# Mutating a minibinder against YoeB

The target is the putative mRNA interferase YoeB from Bacteroidota.

Target sequence: MEVIYSEKAQKDREFWKKSGNKAIMNKISALIEDIQLHPYEGLGKPEQLKHQLSGRWSRRINKEHRIIYKVTEENTIEILDILSLKGHYE

Starting binder: MFFVPIKPKMTAKAFEILLKEAEKRGLLVNAKDGEAELRKGDFIVFLDLDEKIKKAEVLVISSSKETLKKATELMEELVEYAEENQ

In silico complex, binder last:
Amino acid sequence: MEVIYSEKAQKDREFWKKSGNKAIMNKISALIEDIQLHPYEGLGKPEQLKHQLSGRWSRRINKEHRIIYKVTEENTIEILDILSLKGHYE
Amino acid sequence: MFFVPIKPKMTAKAFEILLKEAEKRGLLVNAKDGEAELRKGDFIVFLDLDEKIKKAEVLVISSSKETLKKATELMEELVEYAEENQ
Repeated sequence: MEVIYSEKAQKDREFWKKSGNKAIMNKISALIEDIQLHPYEGLGKPEQLKHQLSGRWSRRINKEHRIIYKVTEENTIEILDILSLKGHYE
Repeated sequence: MFFVPIKPKMTAKAFEILLKEAEKRGLLVNAKDGEAELRKGDFIVFLDLDEKIKKAEVLVISSSKETLKKATELMEELVEYAEENQ
């Protein structure tokens, strides 16, 4: 599936790149690839968020941060947030 | 980059034994609160223990398919070691 990044997610990518944490960057890349292959199951404990009308999902990067995404009506993966803290979308 | 997920059974005790054995075998270990990063050369492993269901999510990542295969085999050995010695 095609992947697009929201304005927020683009800023989050820049944050992670500037952090110099290559290990986390590699994990984020693996999670996004896994989302592309099967958006509703797999790595990082996929979870549908309480805003179910929006169709948003999360994958865990670690205990502090999550990737927030959705599948658009055009069957595209939109990455909405890569720096989200647990609980901010509840 | 290449990655392999493994989802082994794992208790908290086995998790700690695995981390100690990994360190003895020369992996760099960074761990906190049931999460860990193991590193050596051009591979990294992320571990996430779910104590409630006694399973871990083990993610092996490398830039080389050969290193990925060897690292995955190493992680399977460490899981078995931890299970046998808990």

All structures and binding effects here are predictions from computer-generated interfaces, not measurements.

## Trial 1

If we make F3S+E57D+L59M in the binder, would you expect stronger or weaker binding? Far weaker, by prediction, so the starting design remains the parent, the design we build on.

No reliable binding position emerges. All three original strand residues touch target L43; F3 also meets target A30 and E33, and E57 hydrogen-bonds to the target's G44 backbone. Losing an aromatic ring and shortening the acid plausibly undermine this cluster.

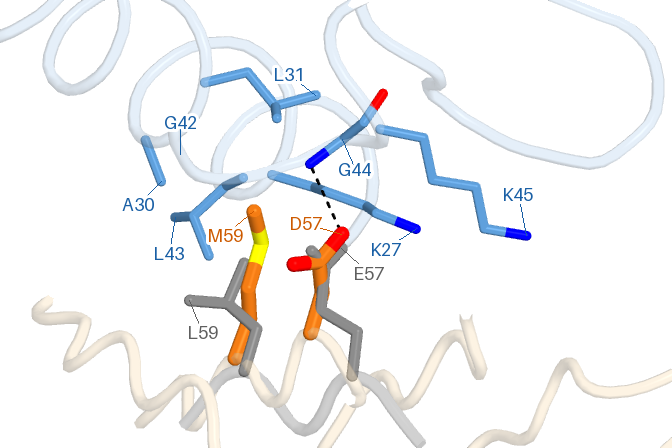
E57D and L59M near target K27, L43 and G44, with old side chains gray, new ones orange and target residues blue. Throughout, dashed lines are the polar contacts of just the one model drawn; the description keeps to bonds found in a majority of the models.

## Trial 2

Does P5L+F46Q cost us anything in predicted binding? Yes, a great deal.

In the parent, P5 rests on target L43, and F46 lies against helix residues A23 and K27 of the target. The variant has no dependable placement. Leucine removes proline's backbone constraint, and polar glutamine replaces a broad nonpolar face; either could be responsible.

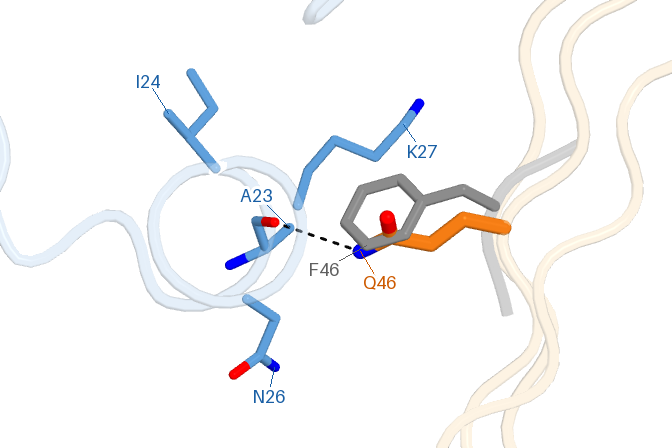
F46Q beside target A23, I24, N26 and K27.

## Trial 3

Is K7F+L27I predicted to bind less or more avidly than the parent? More avidly, and it becomes the new parent.

Loop residue K7 only grazes target G42, whereas F7 settles against both G42 and L43. Binder L59 also gains contact with target K27. Extra nonpolar coverage is a likely explanation, although binder position 27, which has no lasting target contact before or after, may help indirectly.

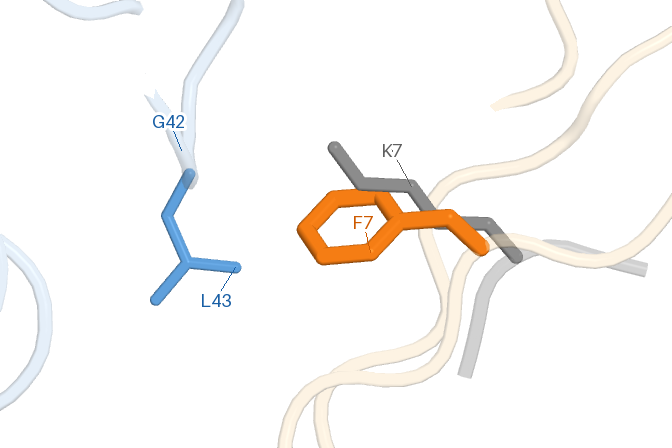
K7F beside target G42 and L43.

## Trial 4

Would you expect F7Y+E35L+E57N to strengthen or weaken binding? The prediction is much weaker binding.

The model cannot place this variant confidently. Tyrosine keeps the ring that meets target G42 and L43, but the other mutations remove acids from residues that hydrogen-bond to the target backbone, E35 at K63 and E57 at G44. Those losses seem the likelier cause.

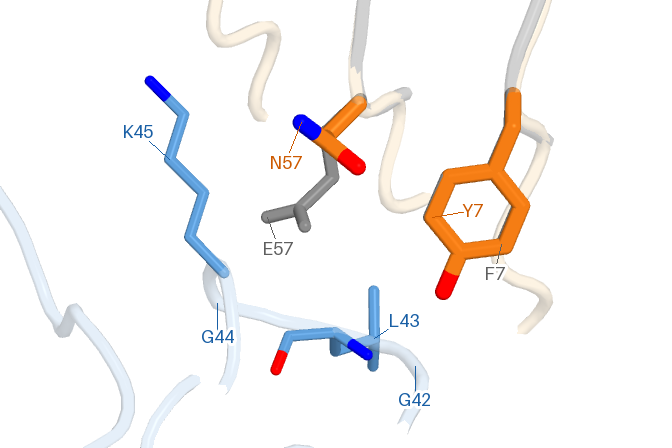
E57N and F7Y near target G42, L43, G44 and K45, with the variant overlaid on the parent's pose.

## Trial 5

Is there a predicted binding cost to E35W+L59V? Yes, a large one.

On its strand, W35 keeps contact with target N62 and K63 and adds target I61, but loses the backbone hydrogen bond. V59 still touches target K27 and L43, yet binder P5 and F7 both lose their packing. The bulky tryptophan or the shorter valine may shift how the sheet sits.

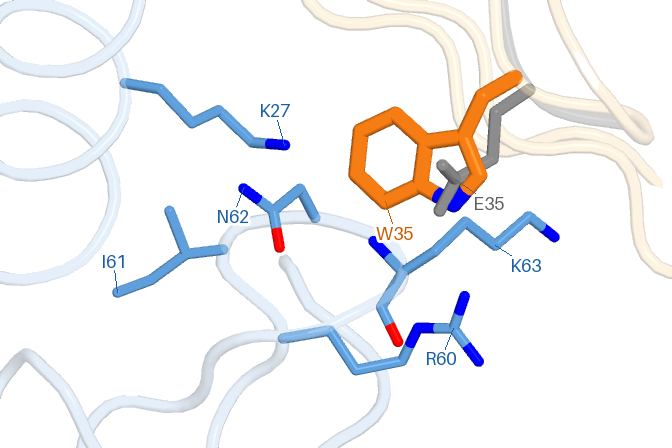
E35W among target K27, R60, I61, N62 and K63.

## Trial 6

Should I6M+M10F+E73Y bind less or more avidly than the parent? Less avidly, the model predicts.

These strand, loop and helix positions have no persistent target contact in either design. Binder L59 does lose its contact with target K27, hinting at an indirect effect, but the contacts do not explain how.

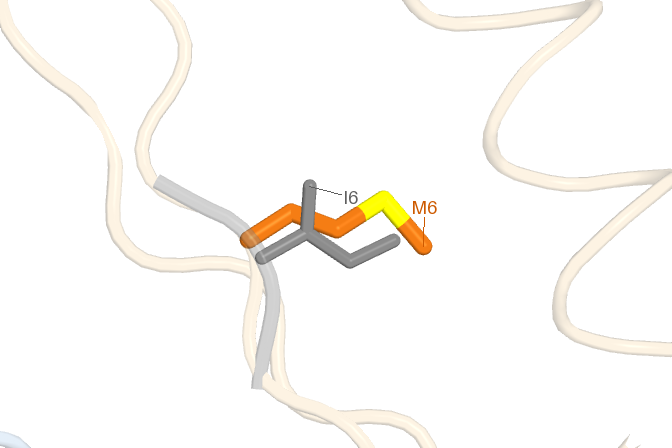
I6M, with no target residue close enough to draw.

## Trial 7

With D33M+L59A, would you call the binder stronger or weaker? It is predicted to be far weaker.

Neutral methionine gives up loop residue D33's salt bridge to target K63. A59 keeps target L43 but no longer reaches K27. Binder F3 and P5 also come off L43, with F3 picking up target D34. Both lost charge pairing and thinner nonpolar packing probably matter.

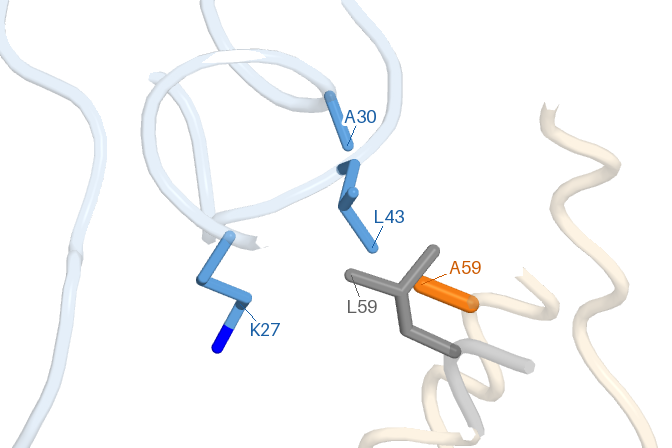
L59A near target K27, A30 and L43.

## Trial 8

Does F3I+P5W sacrifice any predicted binding? Yes, much of it.

No convincing complex forms in the model. Both original residues touch target L43. Isoleucine offers less surface than F3, while tryptophan may crowd the space that compact P5 occupies. Staying hydrophobic is evidently not enough.

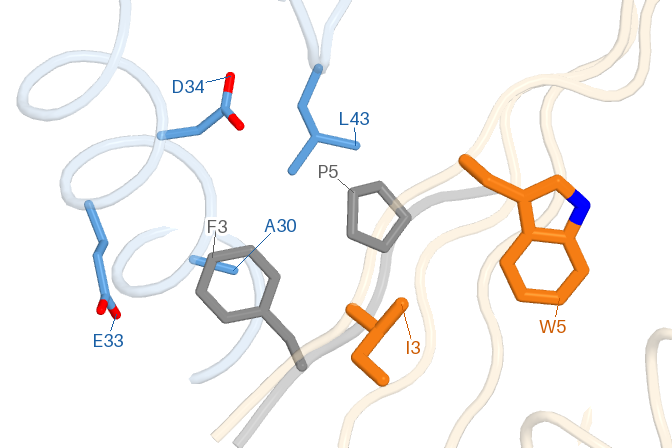
F3I and P5W near target A30, E33, D34 and L43, with the variant superimposed on the parent's pose.

## Trial 9

Can you tell whether D33S+F46S+I61M binds less or more avidly? The prediction is less avidly.

The binder adopts a different pose. S33 loses the salt bridge to target K63. S46 and M61 leave target A23, K27 and N26, and merely brush R13, K17 and Q10. Small serines probably cannot hold the original arrangement.

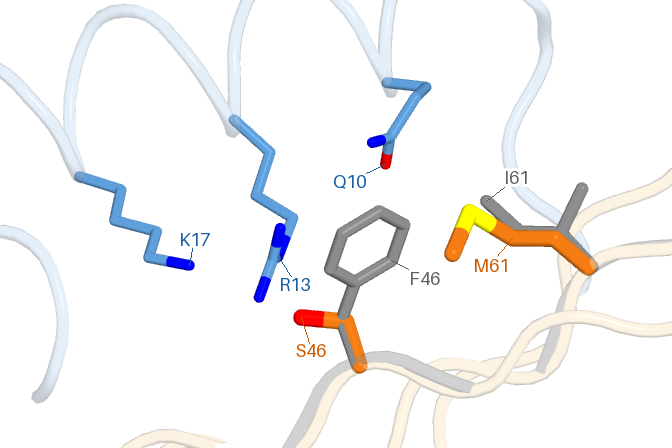
F46S and I61M near target Q10, R13 and K17, with the parent laid onto the new pose.

## Trial 10

If we make M1F+F7L+L59R, is the binder stronger or weaker? Far weaker, as modelled.

Its placement is uncertain. In the parent, terminal M1 lies along target N26, S29 and A30, while F7 and L59 share L43. Arginine would put a positive charge between target L43 and the like-charged K27, a plausible problem, though the other mutations may contribute.

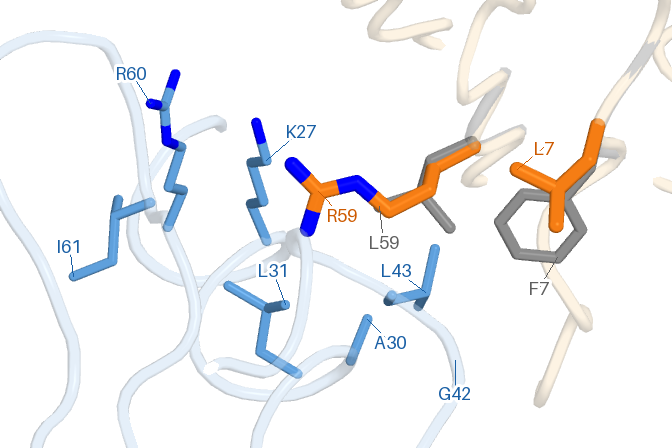
L59R and F7L near target K27, G42, L43 and R60, with the variant overlaid on the parent's pose.

## Trial 11

Do we give up predicted binding with F3I+E35L+R39K? Yes, heavily.

The model finds no trustworthy pose. Strand residue R39 only skims target A23, so suspicion falls on the lost ring at position 3 and on leucine, whose side chain cannot hydrogen-bond to the target's K63 backbone.

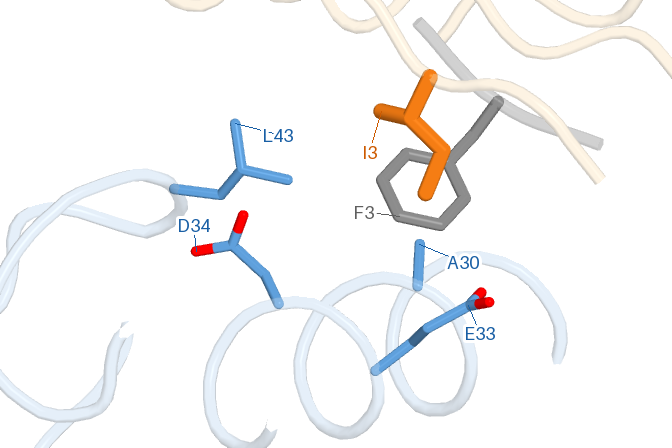
F3I beside target A30, E33, D34 and L43.

## Trial 12

Will M1Y+P5I bind less or more avidly than the parent? Much less avidly, by prediction.

There is no reliable complex to inspect. A rigid ring may follow the target helix at N26, S29 and A30 less well than flexible methionine. Alternatively, the fit against target L43 may depend on proline's compact shape.

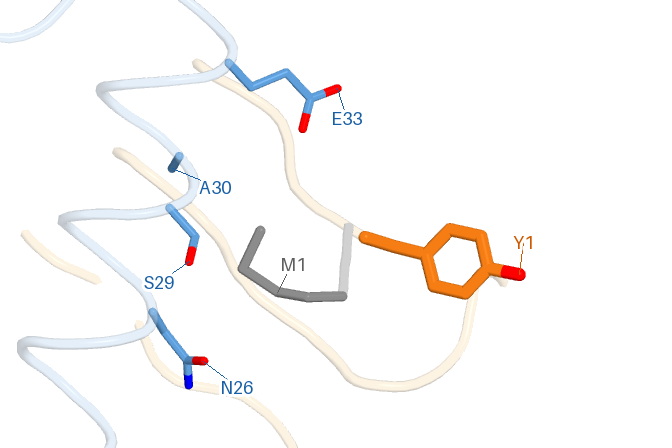
M1Y near target N26, S29, A30 and E33.

## Trial 13

Would M1L+E37L+L59E make a stronger or weaker binder? The computed result is far weaker.

The pose is unresolved. Strand residue E37 has only glancing contact with target A23, and leucine keeps position 1 nonpolar. The likeliest difficulty is E59, which would press a charge against target L43, even with K27 nearby.

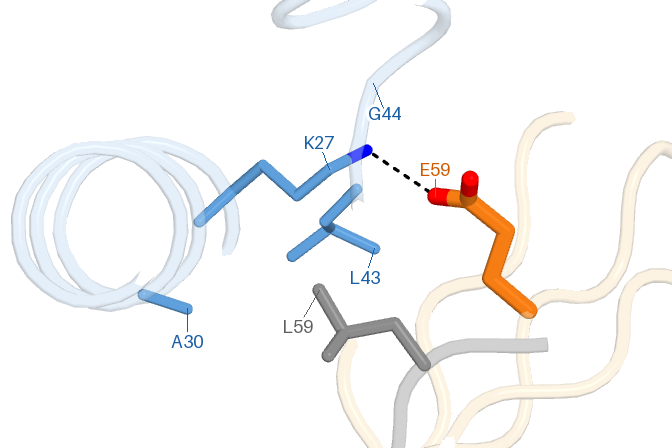
L59E near target K27, A30, L43 and G44.

## Trial 14

Does F7Y+E35D+I44L cost us any predicted binding? No, it gains binding, and all three mutations carry forward.

D35 keeps its contacts with target N62 and K63, including the backbone hydrogen bond, and adds a salt bridge to target R60 that the parent lacks. Strand residue L44 meets target A23 as isoleucine does. Y7 touches target G42 and L43 more lightly than F7, and binder D50 loses packing on target K45. The shorter acid may be better positioned, but its effect is not isolated.

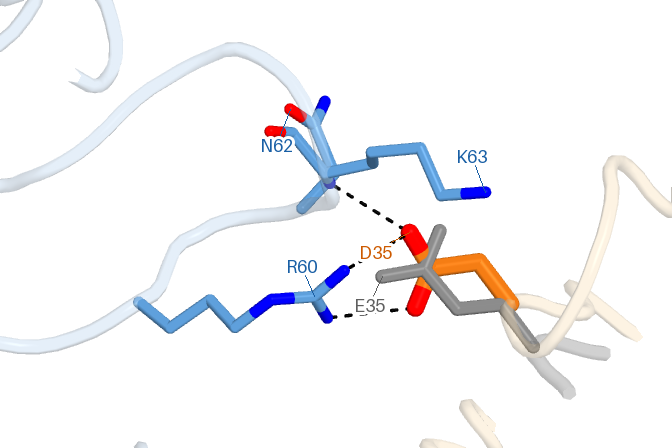
E35D beside target R60, N62 and K63.

## Trial 15

Is D33E+D35Q+D48K expected to bind less or more avidly than the new parent? Far less avidly.

No credible pose results. The parent's D33 touches target K63, while D35 and D48, on neighboring strands, both pair with target R60. Neutralizing one of that pair and reversing the other probably turns attraction into repulsion.

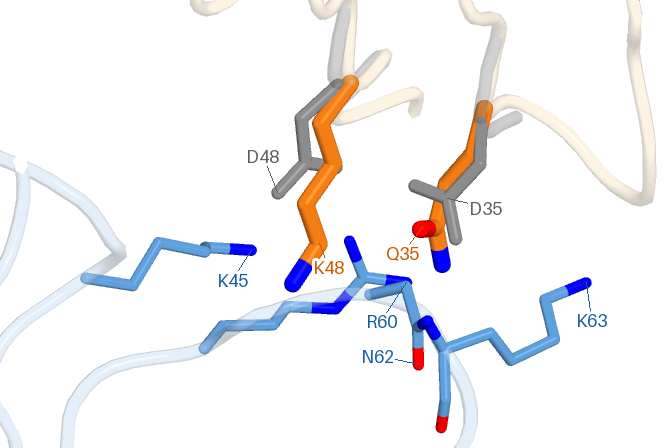
D35Q and D48K near target K45, R60, N62 and K63, with the variant superimposed on the parent's pose.

## Trial 16

Would you expect K32L+E57N+I61V to be stronger or weaker? Much weaker, the model predicts.

It cannot be positioned with confidence. Leucine cannot preserve strand residue K32's salt bridge to target E64. Asparagine may fall short of the target's G44 backbone, and valine offers less surface to target N26.

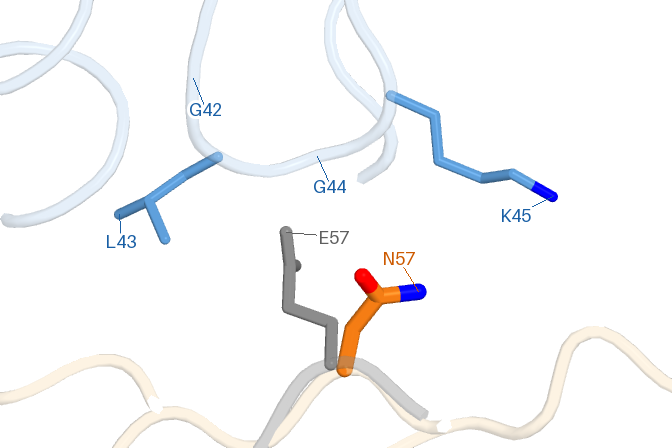
E57N near target G42, L43, G44 and K45, with the variant overlaid on the parent's pose.

## What the predictions favor

The best design comes from trial 14 and carries K7Y+L27I+E35D+I44L relative to the start. Its predicted binding is far better, and its modelled interface is confident.

Final binder: MFFVPIYPKMTAKAFEILLKEAEKRGILVNAKDGDAELRKGDFLVFLDLDEKIKKAEVLVISSSKETLKKATELMEELVEYAEENQ

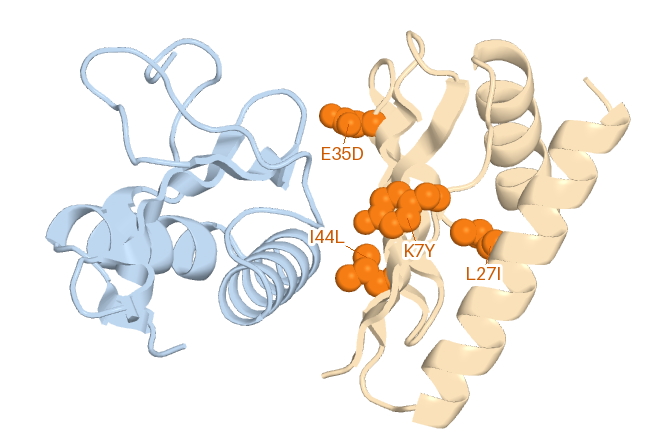
The final complex, with the target pale blue, the binder pale orange and side chains differing from the start as orange spheres.

Every trial combines mutations, so individual preferences are inferences. The predictions favor closely fitted nonpolar side chains around target L43: binder F3, P5 and L59, with an aromatic ring tolerated nearby at position 7. Binder M1, L44, F46 and I61 extend this packing along the target helix from A23 to A30.

They also favor complementary polar groups. Binder D35 and D48 pair with target R60, D50 with K45, and K32 with E64, while D33 sits against K63. Binder D35 and E57 hydrogen-bond to the target backbone at K63 and G44.

The changes to avoid, on these predictions, are removing the rings at binder positions 3 and 46, replacing P5, shrinking or charging L59, shortening E57, and neutralizing or reversing the acids facing target R60 and K63.